Substitutions in a minibinder designed against a Clupeocephala CARD domain-containing protein

The target is a CARD domain-containing protein from Clupeocephala, and the sequence shown may be a single domain of it.

Target sequence: MVLSKARNTFLASVLKSVIKQLLDDLLEDKVLNDEETDSVTEENSARAEQARCLIDMVRKKGGKASEKMIARVQERDPWLPGSLPR

Starting binder sequence: SEEEEEEEEEEEEKVVKLQIKALKKLLKKMSKAIKAKDGAEYRRLKAQFEIILEMLMDGKDEEKVKEYLKKHKKEIKEILRLKKKLDELMAQ

Predicted starting complex, target first:
């Protein structure tokens, strides 16, 4: 219960552009398909709900999908050579 | 089957290790972004940190979360130490 409330507070601070970027990345990696990415944004108007929906979908797809999402979340490091913002 | 359950737990443990490693790495990068006064980079890194933290906690009850925290006690203590240092920098 307490952890759930803390999670909702954190998710409310997540930027919409970060969620959109992750959806594009995971679509490219074939972790998600077009219908799944649309579901995240169309069925959830609040950013916190979109982030939770995305995270739940990836978790249910298994450990390899989760590893790809972890990598994509971190791939956007501008301090590394060859890293470019999207 | 028990063999399939063991394989799933090994994959979950690998994911948890990656998540904890990523959280620690992100806190260090956030500290650098604050020192460089790069607010956009700080906000981007903070969003990444929050997403990975939510992945770590997603689908787990509180007992399972406590189990992972015990297994990674050393790394979690370092994450908390870095978080506290980051909070101090933000207060300045």
């Amino acid at each position: 219960m307490v952890l759930s409330k803390a999670r909702n507070t954190f998710l409310a601070s997540v930027l919409k552009s970060v969620i959109k970027q992750l959806l594009d990345d995971l679509l490219e990696d074939k972790v998600l398909n077009d219908e799944e990415t649309d579901s995240v944004t169309e069925e959830n108007s609040a950013r916190a709900e979109q982030a939770r929906c995305l995270i739940d979908m990836v978790r249910k797809k298994g450990g390899k999908a989760s590893e790809k999402m972890i990598a994509r979340v971190q791939e956007r490091d501008p301090w590394l050579p060859g890293s470019l913002p999207r | 089957s028990e063999e399939e359950e063991e394989e799933e737990e090994e994959e979950e443990e690998k994911v948890v290790k990656l998540q904890i490693k990523a959280l620690k790495k992100l806190l260090k990068k956030m500290s650098k972004a604050i020192k460089a006064k790069d607010g956009a980079e700080y906000r981007r890194l903070k969003a990444q940190f929050e997403i990975i933290l939510e992945m770590l906690m997603d689908g787990k009850d509180e007992e399972k979360v406590k189990e992972y925290l015990k297994k990674h006690k050393k790394e979690i203590k370092e994450i908390l130490r870095l978080k506290k240092k980051l909070d101090e920098l933000m207060a300045q």

All structures and binding outcomes described here are computational predictions, not measurements.

1. L18->M scores about level with the starting design, which remains the baseline (the best design so far). The substitution exchanges one hydrophobic side chain for a more flexible one in the binder's first helix. Neither sequence can be placed reliably on the target, so there are no contacts to compare.

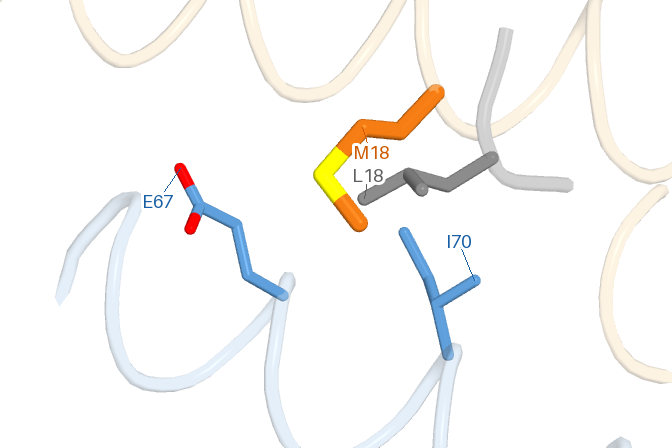
Binder substitution L18->M near target E67 and I70, with the old side chain in gray, the new one in orange and target residues in blue. The close-ups each come from a single predicted structure, whose polar contacts are dashed; a bond that most other predictions lack is treated as absent in the text.

2. K25->I/Q48->F/E50->I/I52->Y is expected to be a weaker binder than the baseline and is dropped. The variant makes a first-helix position hydrophobic and adds aromatic and aliphatic groups to the second helix. Its binding mode is as uncertain as before, and the decline cannot be traced to any one substitution.

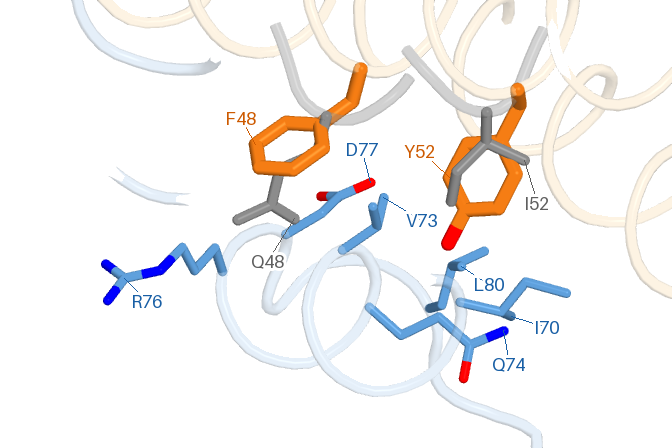
Binder Q48->F and I52->Y with target I70, V73, Q74, R76, D77 and L80.

3. K14->E leaves predicted affinity essentially unchanged, and the baseline stays. The new glutamate, in the first helix, is modelled close to target E67, where like charges should repel. Because the baseline has no dependable placement, this comparison says little about what the lysine contributes.

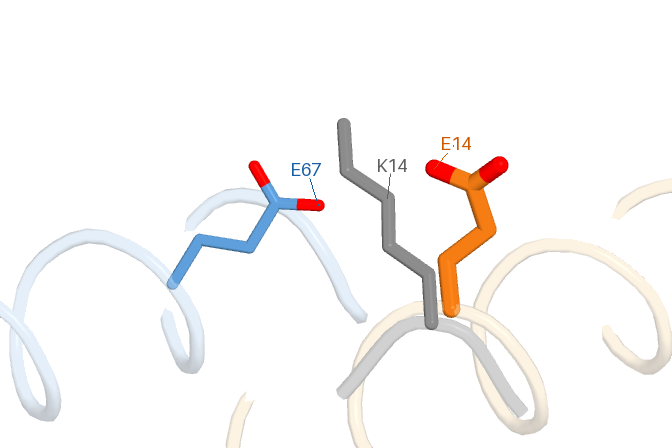
Binder K14->E beside target E67.

4. With M55->L, predicted affinity falls, and methionine is retained. Leucine keeps this second-helix position hydrophobic but is shorter and branched, which may suit it less well. Neither design settles into a defined complex, so no contact accounts for the difference.

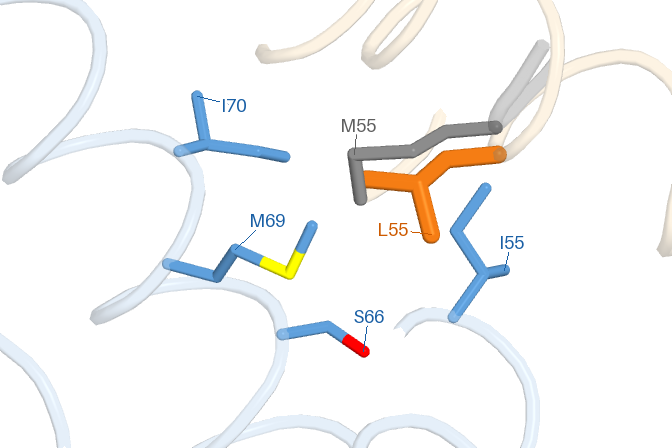
Binder M55->L with target I55, S66, M69 and I70.

5. L26->F/D38->N/D58->A/M90->A scores above the baseline and replaces it. A well-defined complex now appears, in which binder F26, in the first helix, rests against target V73 and Q74. Binder A58, in the second helix, only grazes target I55 and R59, while N38 in a loop and A90 in the third helix make no consistent contact. The aromatic ring plausibly offers a broader nonpolar surface than leucine, but the gain belongs to the substitutions as a group.

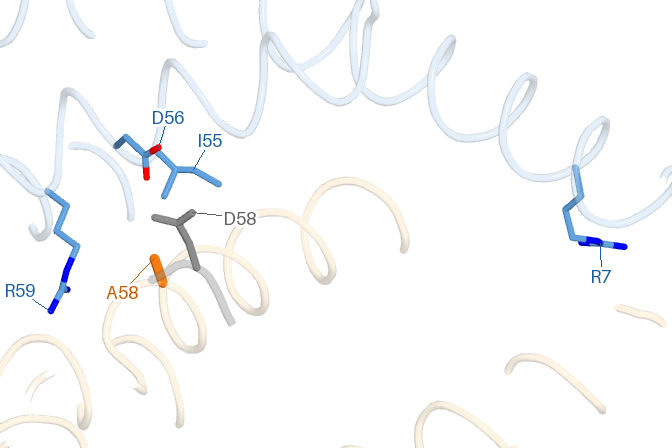
Binder D58->A with target R7, I55, D56 and R59.

6. Predicted affinity falls sharply with M55->I, which is rejected. In the baseline, binder M55 nestles among target I55, S66, M69 and I70, whereas the variant can no longer be docked with confidence. Together with the leucine result, this suggests that the largely hydrophobic site needs the reach and flexibility of an unbranched chain.

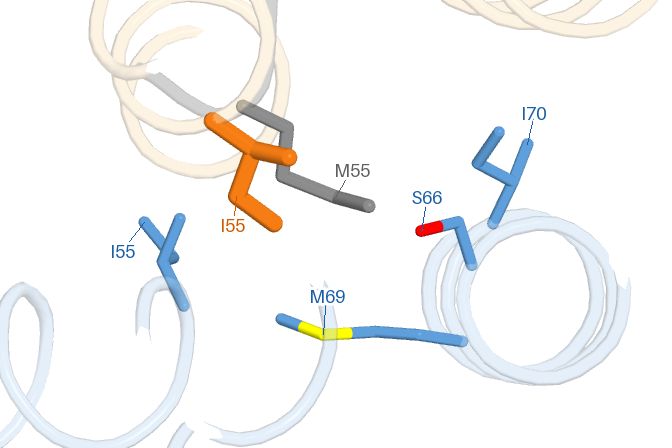
Binder M55->I, overlaid on the baseline pose, with target I55, S66, M69 and I70.

7. E11->A/V15->R scores below the baseline and is set aside. In the first helix, binder E11 brushes target G63, and the alanine brushes target E67 instead. Binder V15 lies against target G63 and S66, but the arginine keeps only S66. A compact side chain may fit better over the glycine, although the substitutions are not tested separately.

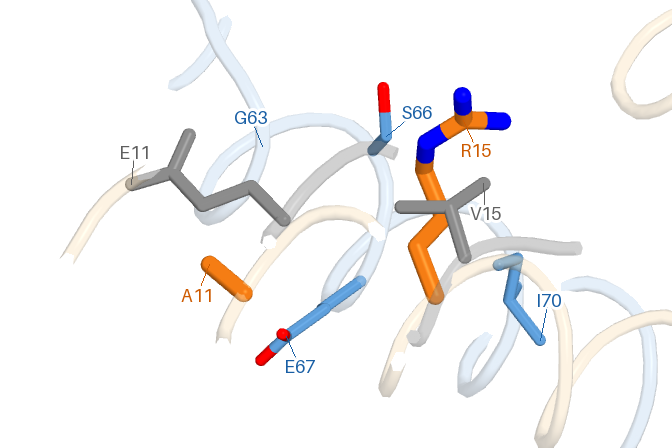
Binder V15->R and E11->A with target G63, S66, E67 and I70.

8. E12->Y/F26->R is expected to be a much weaker binder and is not kept. The complex becomes undefined. Of these first-helix residues, E12 has only a glancing contact with target R59, while F26 covers target V73 and Q74. Replacing that ring with a charged group is the likelier cause, though the tyrosine may contribute.

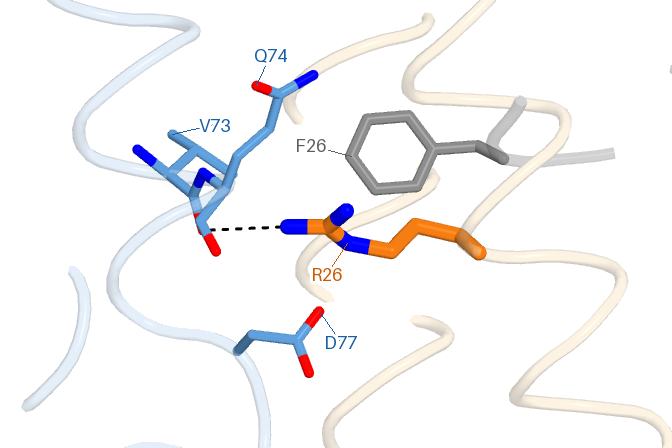
Binder F26->R with target V73, Q74 and D77.

9. Predicted affinity rises with E41->A, and this variant becomes the baseline. The glutamate, in the second helix, has no stable target contact, whereas the alanine sits against P78 and W79 in a target loop. Elsewhere, binder L18 gains contact with target I70, binder A33 meets target W79, and binder R44 forms a hydrogen bond to target S17. A small, uncharged side chain probably lets the nonpolar loop residues approach more closely.

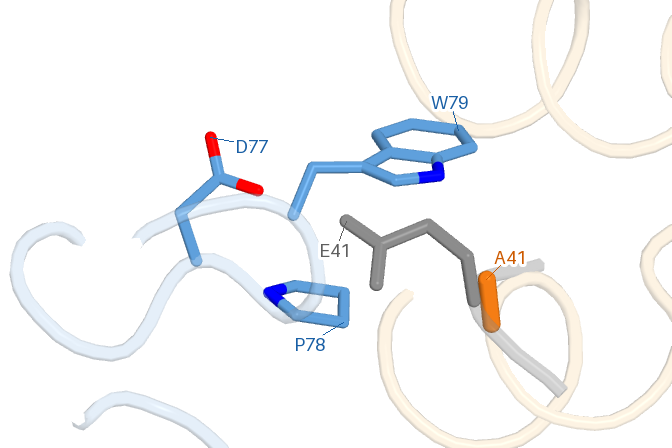
Binder E41->A with target D77, P78 and W79.

10. E54->M/G59->P scores below the baseline, which is retained. Binder E54, in the second helix, forms a salt bridge with target R52 and touches target I55. Methionine gives up the charge pairing for packing against target A51, R52 and I55. Proline, like the glycine, only skims target R59, but the variant loses the contact of binder L18 with target I70 and the salt bridge from binder E62 to target R59. Proline may distort the end of the helix, though either substitution could be responsible.

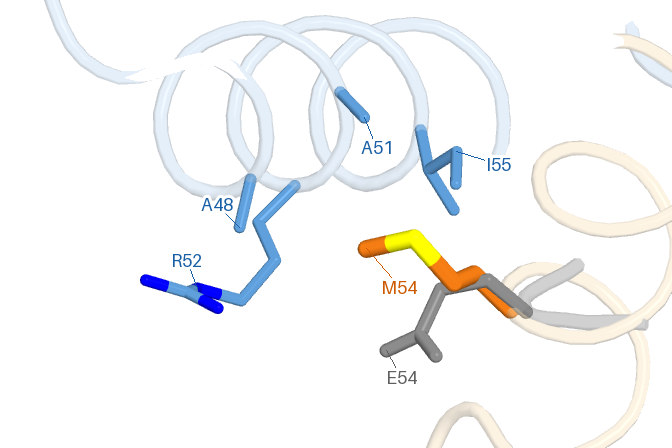
Binder E54->M with target A48, A51, R52 and I55.

11. K25->L/K29->Y causes a large fall in predicted affinity and is discarded. In the first helix, K25 makes slight contact with target Q74, and K29 forms a salt bridge with target D77. The variant has no reliable binding mode. Loss of the charge pair is a reasonable explanation, but the K29 substitution is not isolated.

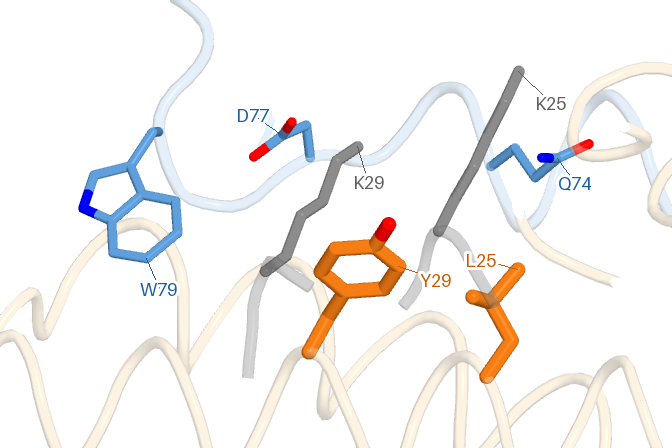
Binder K29->Y and K25->L, overlaid on the baseline pose, with target Q74, D77 and W79.

12. F26->K/A33->Q/L45->F/M55->A scores far below the baseline and is not carried forward. Its position on the target is unresolved, and every replaced residue belongs to the interface: F26 against target V73 and Q74, A33 against target W79, L45 against target P78, and M55 in the site around target M69. The losses at binder positions 26 and 55 agree with earlier variants, but the cost cannot be apportioned.

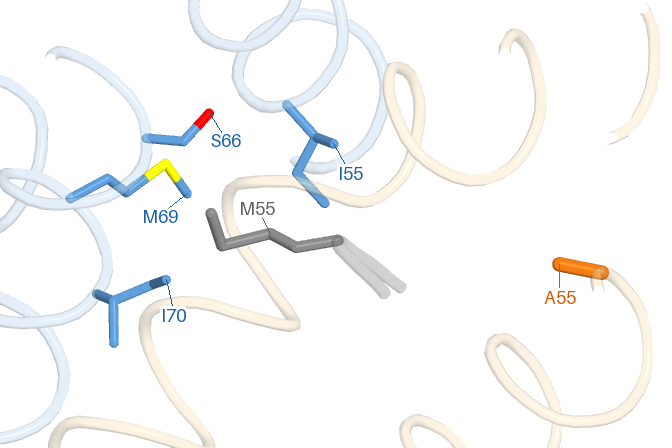
Binder M55->A, overlaid on the baseline pose, with target I55, S66, M69 and I70.

13. K29->P/R44->Q/E50->G/I51->E is expected to be a far weaker binder, so the baseline stands. No trustworthy complex remains. The variant removes the K29 salt bridge to target D77 and replaces R44, which hydrogen bonds to target S17 and Q21 and leans on target V18 and P78. It also puts a charge where binder I51 meets the hydrophobic target residues L15, V18 and L22. Binder E50 hardly reaches target L11, but both glycine and proline tend to destabilize helices, so any of these changes could matter.

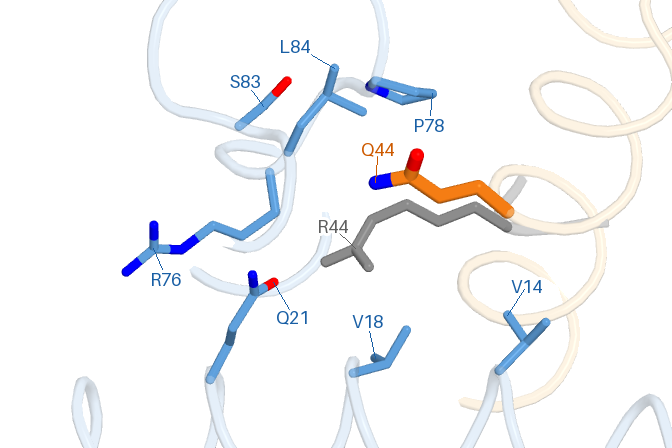
Binder R44->Q, overlaid on the baseline pose, with target V14, V18, Q21, R76, P78, S83 and L84.

14. E54->M/K77->E is expected to be a stronger binder and becomes the baseline. Binder M54 lies against target A51 and I55, giving up the salt bridge to target R52, and binder R44 loses its hydrogen bond to target S17. Position 77, in the binder's third helix, has no lasting target contact with either side chain. The contrast with variant 10 suggests that nonpolar packing suits position 54 and that the proline was the liability, although an indirect benefit from K77->E is also possible.

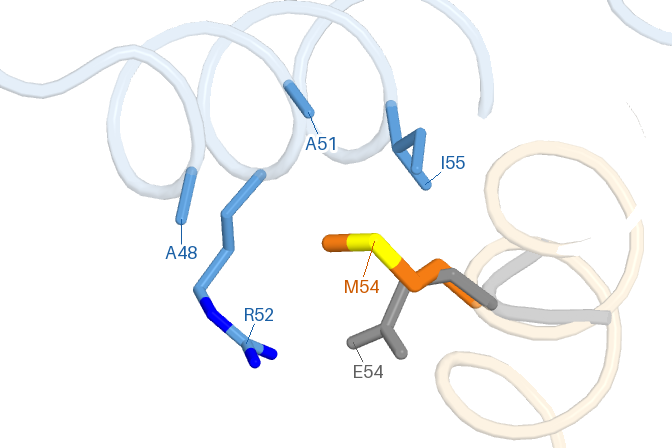
Binder E54->M with target A48, A51, R52 and I55.

15. Predicted affinity falls with E11->R/E12->Q, and neither substitution is kept. Binder E11 rests on target G63, and the arginine extends this contact to target K64. Binder Q12 lightly touches target R59, G62 and G63, where E12 has no regular partner. Binder E8 also gains a hydrogen bond to the target G63 backbone, and binder K46 is no longer close to the like charge of target R7. These apparently favorable changes do not explain the result.

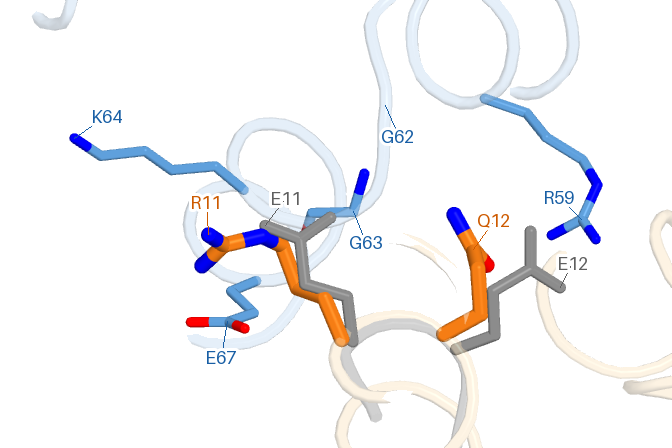
Binder E11->R and E12->Q with target R59, G62, G63, K64 and E67.

16. E11->R alone scores below the baseline and is rejected. The arginine keeps the contact with target G63, reaches target K64 and forms a salt bridge with target E67, while the like-charge pairing of binder K46 and target R7 again disappears. Extra positive charge near target K64 may be unfavorable, but the contacts give no clear cause. A new salt bridge evidently does not guarantee a better prediction.

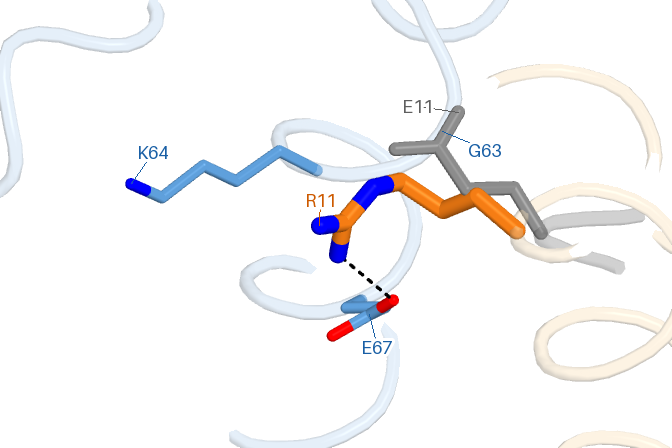
Binder E11->R with target G63, K64 and E67.

17. For V15->Y/A41->F/L45->E/E62->R, predicted affinity falls steeply, and the baseline is unchanged. The variant cannot be positioned with any certainty. Large rings replace V15, which lies against target G63 and S66, and A41, which lies against target P78 and W79. Glutamate replaces the leucine beside target P78, and charge reversal at binder loop position 62 removes a salt bridge to target R59. Crowding and charge mismatch are both plausible causes.

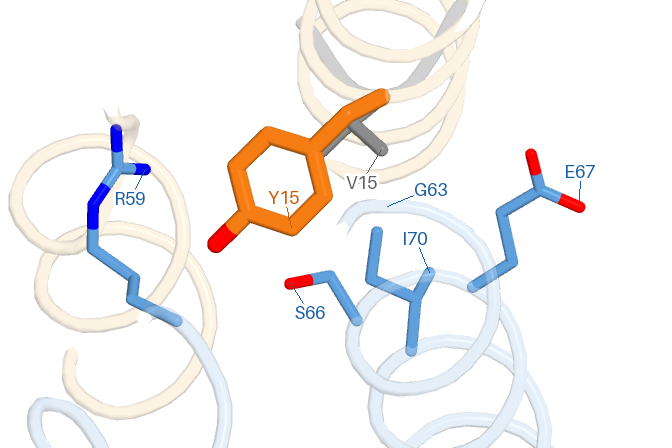
Binder V15->Y, overlaid on the baseline pose, with target R59, G63, S66, E67 and I70.

18. Q19->L/R43->A/K46->R/G59->A is expected to be a weaker binder and is dropped. Binder L19 preserves the contact with target I70, and binder A59 remains at the fringe of target R59. In the second helix, R43 lies along target F10 and L11, whereas alanine meets F10 and V14. Binder R46 grazes target L11 instead of sitting near target R7. Shortening R43 may cost useful packing, but the contacts single out no cause.

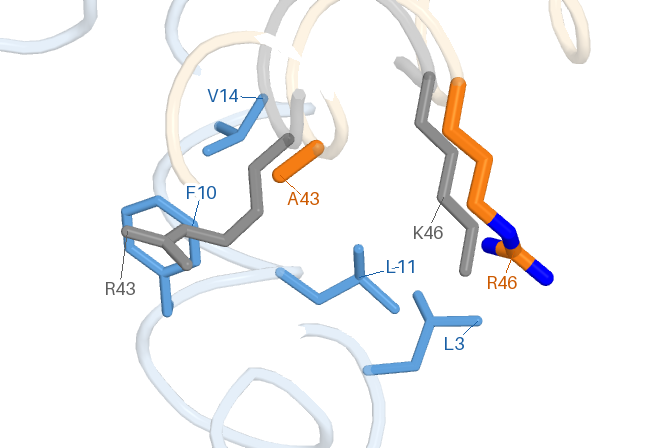
Binder R43->A and K46->R with target L3, F10, L11 and V14.

19. E11->R/R43->A/G59->P/H72->Y scores below the baseline and is not adopted. Binder R11 contacts target G63 and K64 and pairs with target E67, and binder E8 hydrogen bonds to the target G63 backbone. Binder A43 keeps only target F10, while position 72 in the third helix engages the target in neither form. Binder P59 remains marginal to target R59, and the salt bridge from binder E62 to that residue is lost, as in variant 10. E11->R is unfavorable by itself, so the share of the others is uncertain.

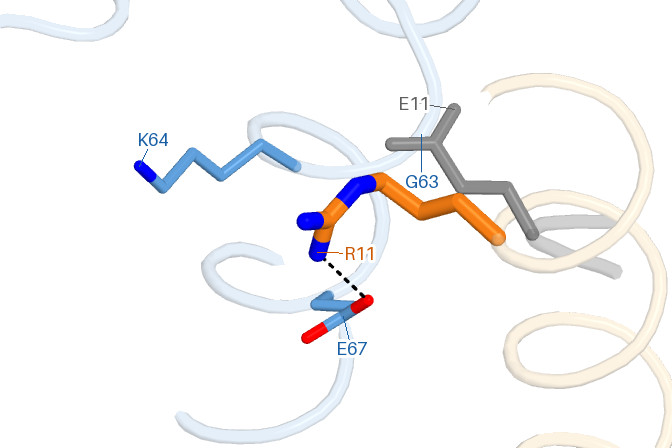
Binder E11->R with target G63, K64 and E67.

The best design overall is variant 14, which carries L26->F/D38->N/E41->A/E54->M/D58->A/K77->E/M90->A. It has a confidently modelled interface and is expected to be a far stronger binder than the starting design.

Final binder sequence: SEEEEEEEEEEEEKVVKLQIKALKKFLKKMSKAIKAKNGAAYRRLKAQFEIILMMLMAGKDEEKVKEYLKKHKKEIEEILRLKKKLDELAAQ

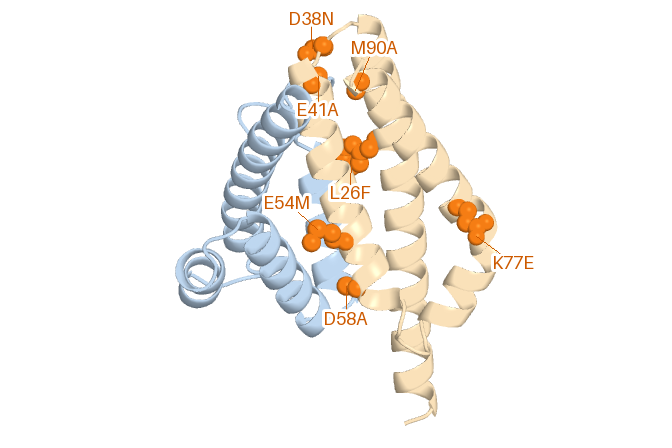
The final complex, with the target in pale blue, the binder in pale orange and side chains that differ from the starting design as orange spheres.

The predictions favor a hydrophobic core contributed by the binder's first two helices. Single substitutions give the clearest support for methionine at binder position 55, among target I55, S66, M69 and I70, and for alanine at position 41, against target P78 and W79. Combined substitutions and modelled contacts also favor phenylalanine at binder position 26 over target V73 and Q74, a compact valine at 15 against target G63 and S66, and methionine at 54 beside target A51 and I55. Aliphatic residues fill out the surface, with binder I51 on target L15, V18 and L22, binder L18 and I52 on target I70, and binder L45 on target P78.

Around this core, the favored design places salt bridges from binder K14, K29 and E62 to target E67, D77 and R59, respectively. Binder Q48 hydrogen bonds to the backbone of target V73 and R76, and the long R43 side chain covers target F10 and L11. The individual value of these contacts is not established.

The predictions argue against leucine or isoleucine at binder position 55, glutamate at 41 and arginine at 11. With less certainty, because they appear only in combinations, they also disfavor charged residues at binder positions 26, 45 and 51, bulky residues at 15 and 41, loss of the lysine at 29, and proline at 59.